Client: The target is a HepT-like ribonuclease domain-containing protein from Oscillatoriales.

Target sequence: MTFQFPTVVKERLQASPSQIAEFCQRWNIIELALFGSILRDDFRPESDIDILASFAPNICWNLFDFFQMQEQLETMLGRDVDLTQKQQINNPFSRTEILRTCHIIYSKNRSISSLYFSIKPANLTMQADNRNQAALWDMIEAIKQIMEFTTSLSCAEYRVNRMVQRAVEREFEILGEAARRISEEFRQANDDIDWRNIINLRNIIAHRYDRVEPDTLWNIIVTVLPGLLSQLELLLPPLPPDVELPD

Starting nanobody, numbered sequentially along the chain: EVQLLESGGGEVQPGGSLRLSCAASGFTDSFDLMSWYRQAPGKQREWVSVINNKGNMGYAESVKGRFTISRDNAKNTLYLQMSSLRAEDTAVYYCVRLVNEEEDGEDELFEYWGQGTLVTVKP

The predicted pose of the binder on its target:
Amino acid sequence: MTFQFPTVVKERLQASPSQIAEFCQRWNIIELALFGSILRDDFRPESDIDILASFAPNICWNLFDFFQMQEQLETMLGRDVDLTQKQQINNPFSRTEILRTCHIIYSKNRSISSLYFSIKPANLTMQADNRNQAALWDMIEAIKQIMEFTTSLSCAEYRVNRMVQRAVEREFEILGEAARRISEEFRQANDDIDWRNIINLRNIIAHRYDRVEPDTLWNIIVTVLPGLLSQLELLLPPLPPDVELPD
Amino acid sequence: EVQLLESGGGEVQPGGSLRLSCAASGFTDSFDLMSWYRQAPGKQREWVSVINNKGNMGYAESVKGRFTISRDNAKNTLYLQMSSLRAEDTAVYYCVRLVNEEEDGEDELFEYWGQGTLVTVKP
Repeated sequence: MTFQFPTVVKERLQASPSQIAEFCQRWNIIELALFGSILRDDFRPESDIDILASFAPNICWNLFDFFQMQEQLETMLGRDVDLTQKQQINNPFSRTEILRTCHIIYSKNRSISSLYFSIKPANLTMQADNRNQAALWDMIEAIKQIMEFTTSLSCAEYRVNRMVQRAVEREFEILGEAARRISEEFRQANDDIDWRNIINLRNIIAHRYDRVEPDTLWNIIVTVLPGLLSQLELLLPPLPPDVELPD
Repeated sequence: EVQLLESGGGEVQPGGSLRLSCAASGFTDSFDLMSWYRQAPGKQREWVSVINNKGNMGYAESVKGRFTISRDNAKNTLYLQMSSLRAEDTAVYYCVRLVNEEEDGEDELFEYWGQGTLVTVKP
């Protein structure tokens, strides 16, 4: 049986179904899907290809293997690839969006050709607010982690705990990166949140030669984060109800 | 230019009270945290309290319930009301201000320190 890609995939994907099947068989991938811009009108010549992989149950690839898979896909497709494991998507808003909008290009099941014809790209990828919701969730989770790391500490204890300091600094970077993904329209509509300073703190932490003083981050933790968490939680919609993952 | 000038230090008996002030200049309305630190003779500098531009506050455990930080944005002044003072509160108290200012198109954090005011609690 000959596999056929939908027209948009055929035109953009520089690999045949047989090349993809051989790759998936080599790495024990049971399902491979495209998501992101390759399925949309904003796909550009320099865009990365976002690929979602599901592996056979007893397969445990290490990080080096994962880099090899990504490199082999990049060689095959002629552009950069962002390879994501289906079981490792933790953000429920991102997971729901990817699973609802992805396009399967390989399945170990021999009925894949009928699956290709029955899967239409849904315009669900055109839901403008899904990116903001995923970013809000990432911001909330980062703040919760900072508060969990520091809740039992005094400032003096934080000052001498380098492991907690590094974990907090990392979470502030994650917080600022997530804030940067919030659209300008959403930021302007919610300007009681100090988006600029959240983003700028990440930039300052990431670019300083000398470390940010522990007391500086402590002061921000105690004066800013509780209020910010409350504000963000009011903005986050209810979690998506139908997130099904294979066992 | 940012300047910080502490006042209100002095000698006091145990259980007494003092109010420290820090006059500041050159305030911006962007990111602005004001803090009190203290340093006893022969010891490391210690964080005491912090207040942000929205009035949210934090305190060291050793001073919680005894000290109150406040700011008057109209007068550009930071205060520390100290009560139930103890011998271990004897220190030089410093006003500290952390602001985010643009420099050459990039935001940077600037930390400004006052010269300090001495508080002595007699044994």

Consultant: All structures and binding outcomes here are computed predictions, with no measurements behind them.

Client: For G to N at position 58, in the binder's CDR2, which way does binding move?

Consultant: Predicted binding stays about the same. Glycine only grazes target V222, whereas asparagine rests against it, but binder Y37 loses its hydrogen bond to target D215. The gain and loss may cancel. The parent sequence, our best so far, stays unchanged.

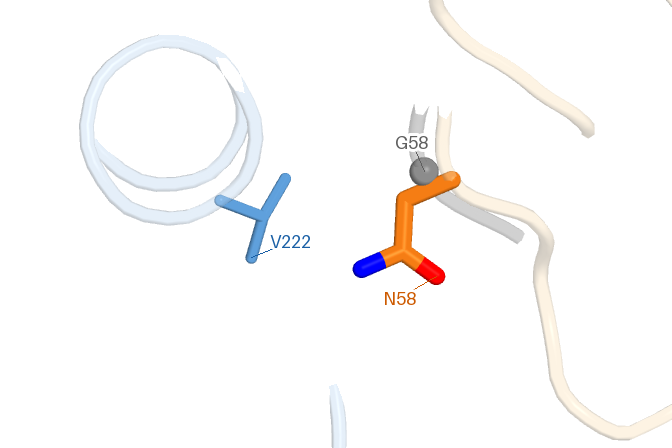
G to N at position 58 beside target V222, with the old residue gray, the new one orange and the target blue. The close-ups each come from a single predicted structure, whose polar contacts are dashed; some don't hold up in repeat predictions, and the text doesn't count them.

Client: Would V to S at position 50, in CDR2, loosen the binder's grip?

Consultant: Yes, its predicted grip loosens. Valine sits against target N219 and T223, and the serine variant has no reliable pose. Losing that nonpolar packing may be the cost in this setting. The parent sequence keeps valine.

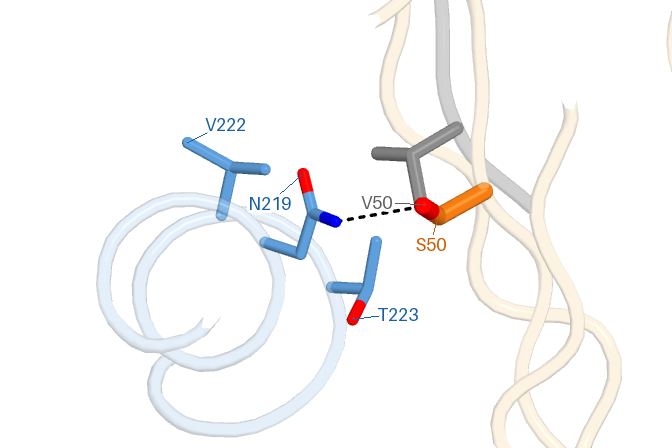
V to S at position 50, with target N219, V222 and T223.

Client: True or false: G to N at position 58 plus E to Y at position 108, in CDR3, would favor binding.

Consultant: False; predicted binding is far worse, so neither is kept. Binder G58 and E108 only brush target V222 and I204, respectively. The variant cannot be placed confidently, and those faint contacts do not explain the drop.

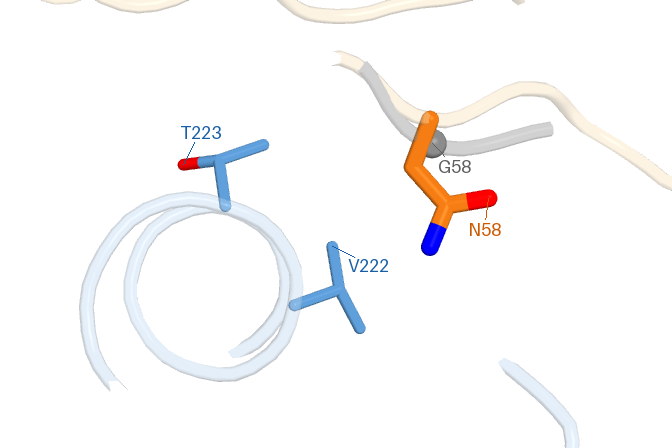
G to N at position 58, with target V222 and T223.

Client: Is complex formation favored or disfavored by L to F at position 109, in CDR3?

Consultant: Favored, in the prediction. Leucine lies against target I204; phenylalanine keeps that contact and also reaches target N200 and L201. The larger, flat ring probably covers this helical surface more fully. This variant becomes the parent sequence.

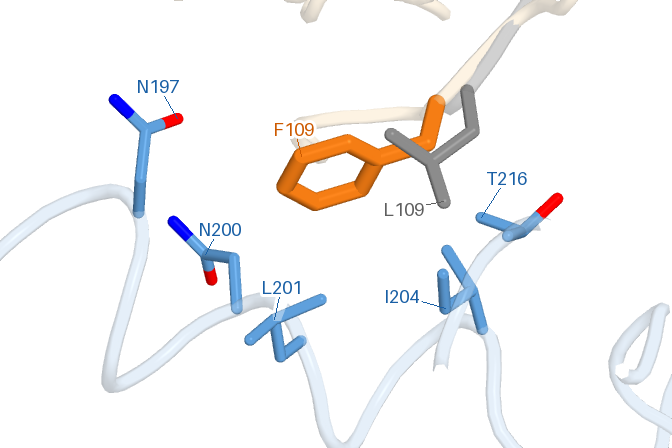
L to F at position 109, with target N200, L201 and I204.

Client: With F109 in place, characterize the effect of G to N at position 58.

Consultant: Strongly unfavorable: predicted binding suffers, and glycine stays. The parent's light contact with target V222 gives way to an uncertain pose, leaving no clear structural explanation. The same substitution is neutral alongside L109, so its effect appears to depend on context.

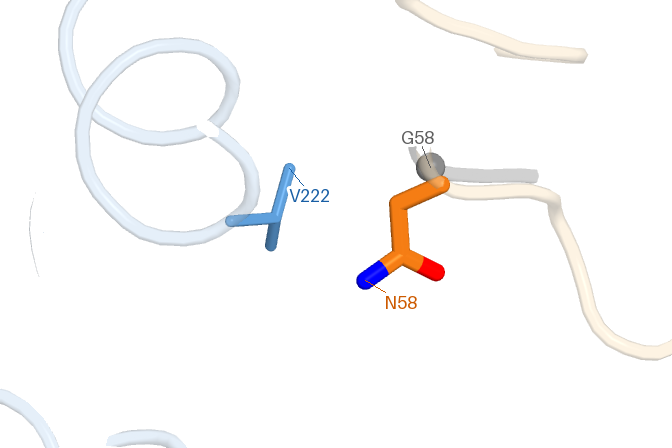
G to N at position 58, with target V222.

Client: Should N to Y at position 100 and F to T at position 109, both in CDR3, go into affinity maturation?

Consultant: No; together they are predicted to undermine binding severely, with no dependable pose. In the parent sequence, N100 hydrogen-bonds to target N197, and F109 covers target N200, L201 and I204. Tyrosine may be too bulky and threonine too small for those roles, but their effects cannot be separated.

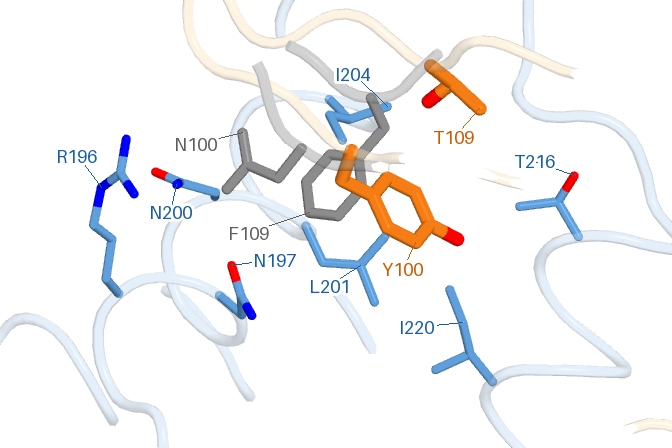
N to Y at position 100 and F to T at position 109, with target N197, N200, L201 and I204.

Client: Which way does binding move with N to L at position 52, in CDR2, and N to S at position 100?

Consultant: Sharply downward in the prediction, so both are dropped. Binder N52 touches target T223 and hydrogen-bonds to its backbone; leucine's side chain cannot make that bond and meets target V224 instead. Serine keeps the hydrogen bond to target N197 but loses the packing there. Either substitution could contribute.

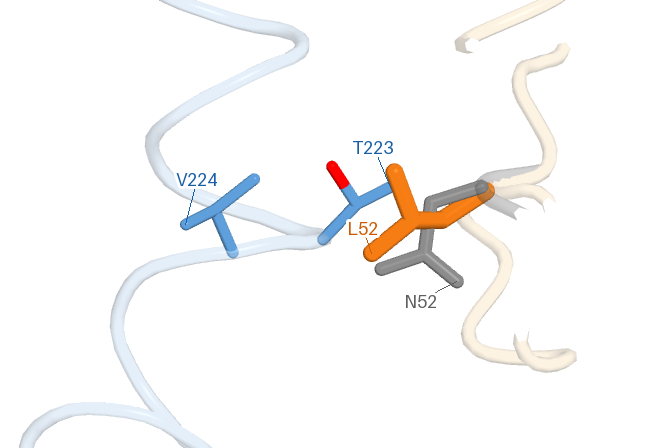
N to L at position 52, with target T223 and V224.

Client: Would the binder lose grip with S to L at position 35, in CDR1, and V to Q at position 50?

Consultant: Yes, its modelled grip loosens greatly, and no convincing pose emerges. Binder S35 skims target N219, while V50 presses on target N219 and T223. Larger side chains may crowd this helix. The parent sequence stands.

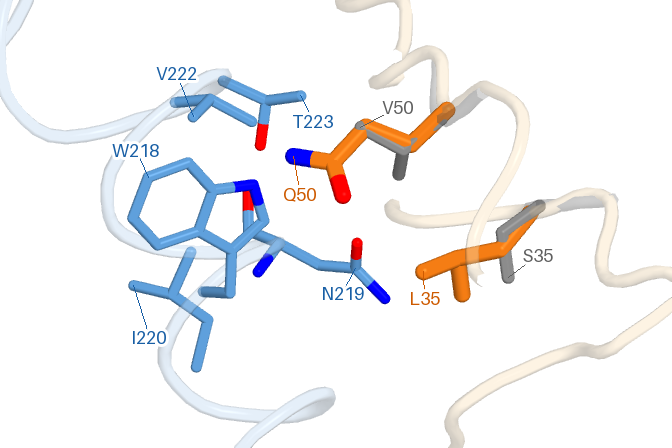
S to L at position 35 and V to Q at position 50, overlaid on the parent's pose, with target N219 and T223.

Client: True or false: binding would benefit from V to S at position 50, G to N at position 58 and, in CDR3, E to I at position 101.

Consultant: True, as predicted, and this becomes the parent sequence. Serine replaces valine's packing against target N219 with a hydrogen bond and still contacts target T223. Asparagine lies against target V222 and bonds to its backbone, where glycine hardly reaches. Isoleucine grazes target R196, whereas glutamate has no steady partner.

Elsewhere, binder S35 and Q44 gain hydrogen bonds to target N219 and R159, respectively, and binder W47 meets target V222. Binder N52 and N56 lose their bonds to the backbone of target T223. Since neither S50 nor N58 helps alone, the substitutions may cooperate in reseating CDR2.

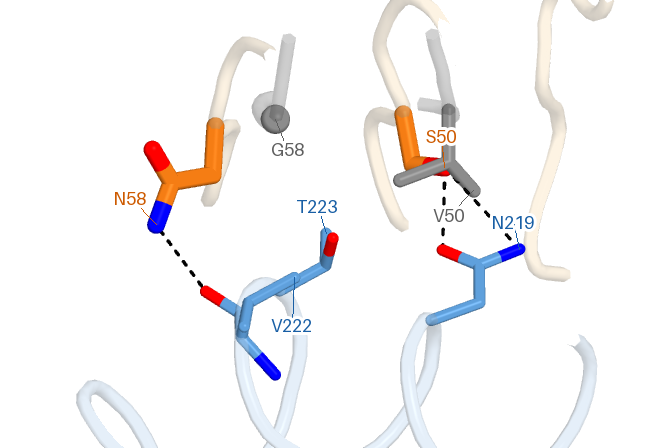
V to S at position 50 and G to N at position 58, with target N219, V222 and T223.

Client: Is complex formation favored by M to Y at position 57, in CDR2, with N to S at position 58 and F to Q at position 109?

Consultant: It is heavily disfavored in the prediction, and none is kept. Binder M57 only skims target T223, but N58 bonds to the backbone of target V222, and F109 covers the patch around target L201. A shorter serine and a polar glutamine may sacrifice those contacts, though there is no trustworthy pose to check.

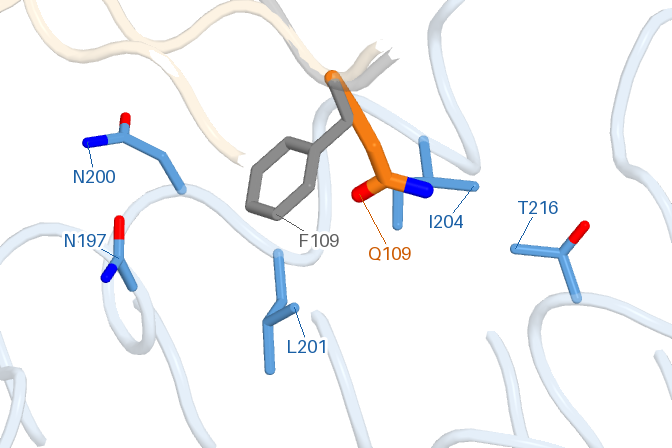
F to Q at position 109, overlaid on the parent's pose, with target N200, L201 and I204.

Client: How would you characterize E to Y at position 108 alone?

Consultant: Unfavorable: computed binding suffers, so glutamate stays. Glutamate brushes target H207, whereas tyrosine settles against target R208. Meanwhile, binder D107 loses its packing against target R196, so the new contact may come at its neighbor's expense.

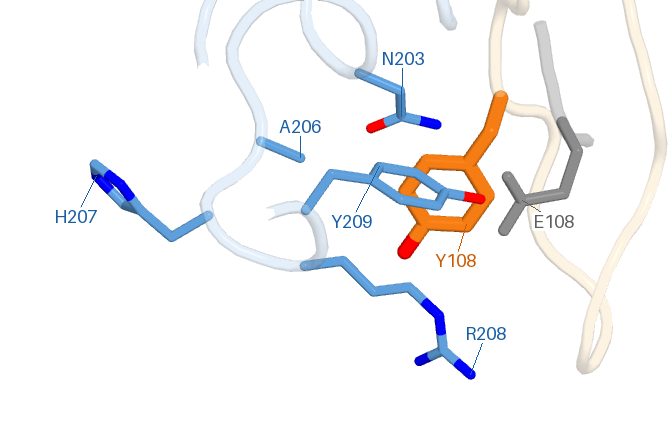
E to Y at position 108, with target H207 and R208.

Client: Does F to Y at position 109 belong in affinity maturation?

Consultant: No; it is expected to weaken binding greatly. Phenylalanine fits against target N200, L201 and I204, while the tyrosine variant has no reliable placement. The only addition is a hydroxyl, which may lack room or a hydrogen-bond partner there.

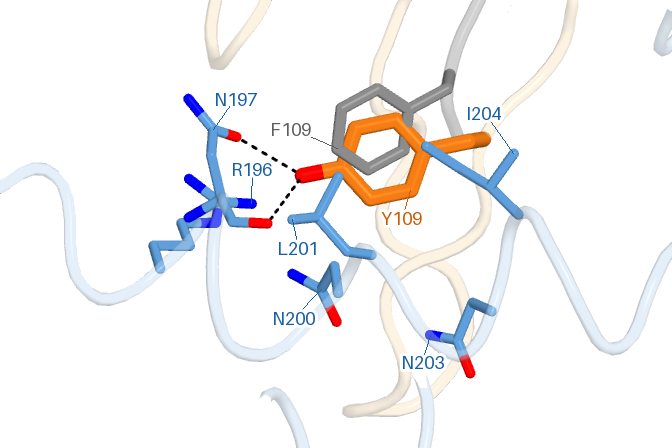
F to Y at position 109, with target N200, L201 and I204.

Client: In which direction do L to P at position 33, in CDR1, and I to M at position 51, in CDR2, take binding?

Consultant: Steeply downward in the prediction, with the pose unresolved; neither is kept. Binder L33 nestles against target N219, I220, T223 and V224, while I51 hardly meets target T223. Proline could remove that packing and distort the backbone, although its effect is not isolated.

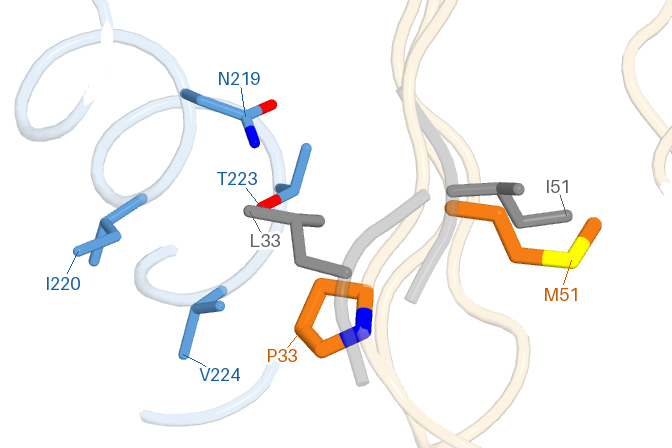
L to P at position 33 and I to M at position 51, with target N219, I220, T223 and V224.

Client: Would I to F at position 51 with V to I at position 99, in CDR3, cost the binder grip?

Consultant: No, its predicted grip tightens, and this becomes the parent sequence. Position 51 only grazes target T223 before and after, and position 99 has no steady target contact either way. The contacts do not explain the gain; better packing within the nanobody is one possibility.

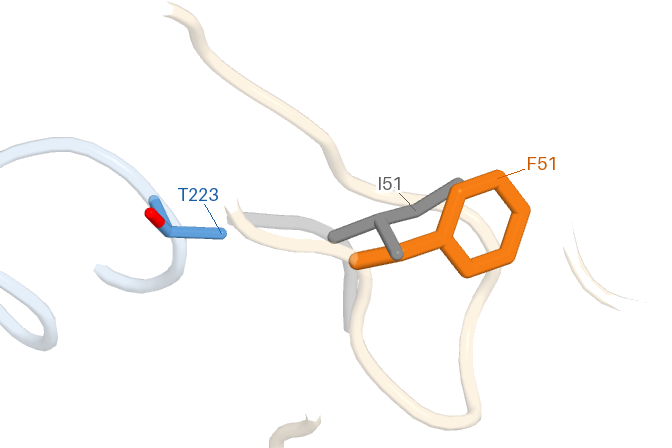
I to F at position 51, with target T223.

Client: True or false: S to V at position 50, M to I at position 57 and E to Y at position 108 would favor binding.

Consultant: False; modelled binding is far worse, with no credible pose, and the parent sequence stands. Valine cannot make serine's hydrogen bond to target N219. Binder M57 only brushes target T223 and E108 has no steady partner, though Y108 alone is unfavorable in an earlier parent. The blame may be shared.

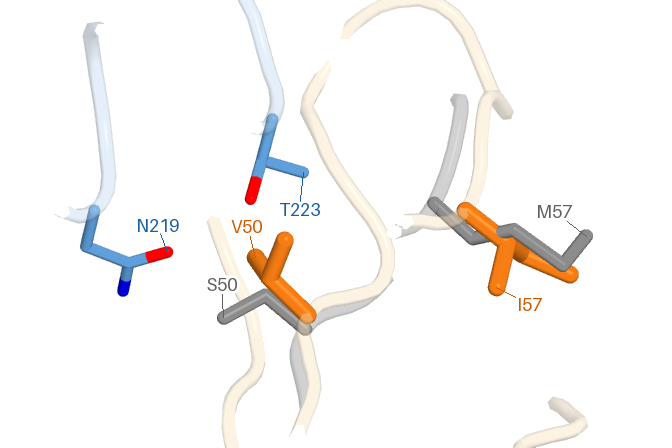
S to V at position 50 and M to I at position 57, overlaid on the parent's pose, with target N219 and T223.

Client: Is complex formation favored or disfavored by M to Q at position 57 with, in CDR3, E to M at position 106 and E to R at position 108?

Consultant: Disfavored, by prediction, so none is kept. Position 57 still skims target T223, while a faint contact with target H207 passes from binder position 106 to 108. These small shifts explain little; the loop's loss of negative charge might matter.

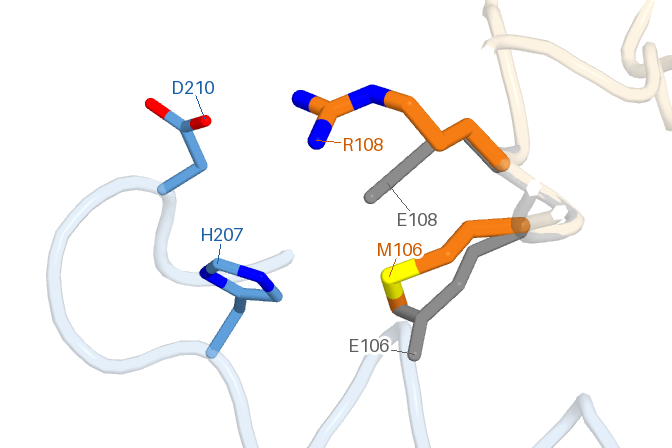
E to M at position 106 and E to R at position 108, with target H207 and D210.

Client: Which variant is best overall?

Consultant: The one carrying S50, F51, N58, I99, I101 and F109. Its predicted binding is far better than the starting nanobody's, with moderate confidence in the interface.

Final sequence: EVQLLESGGGEVQPGGSLRLSCAASGFTDSFDLMSWYRQAPGKQREWVSSFNNKGNMNYAESVKGRFTISRDNAKNTLYLQMSSLRAEDTAVYYCVRLINIEEDGEDEFFEYWGQGTLVTVKP

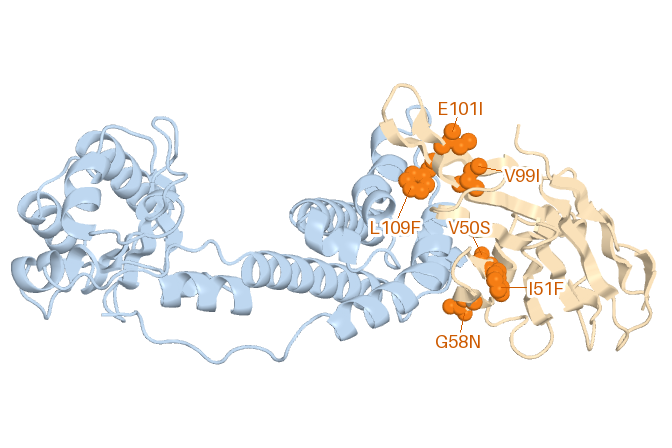
The whole final complex, with the target pale blue, the binder pale orange and side chains that differ from the start as orange spheres.

Client: What does this target want from a binder?

Consultant: The predictions favor nonpolar packing against its helices: binder F109 on target N200, L201 and I204, and binder L33, W47 and L98 along the target stretch from T216 to V224. They also favor polar partners nearby: binder S35 and S50 for target N219, binder N58 for the backbone of target V222, binder N100 for target N197, and acidic binder D107 for a salt bridge with target R196.

They support taking S50, N58 and I101 as a set, and F51 with I99. They argue against tyrosine at binder position 108 or 109 and, less certainly because the substitutions come in groups, against threonine or glutamine at 109, proline at 33, larger residues at 35 and 50, and replacing N100.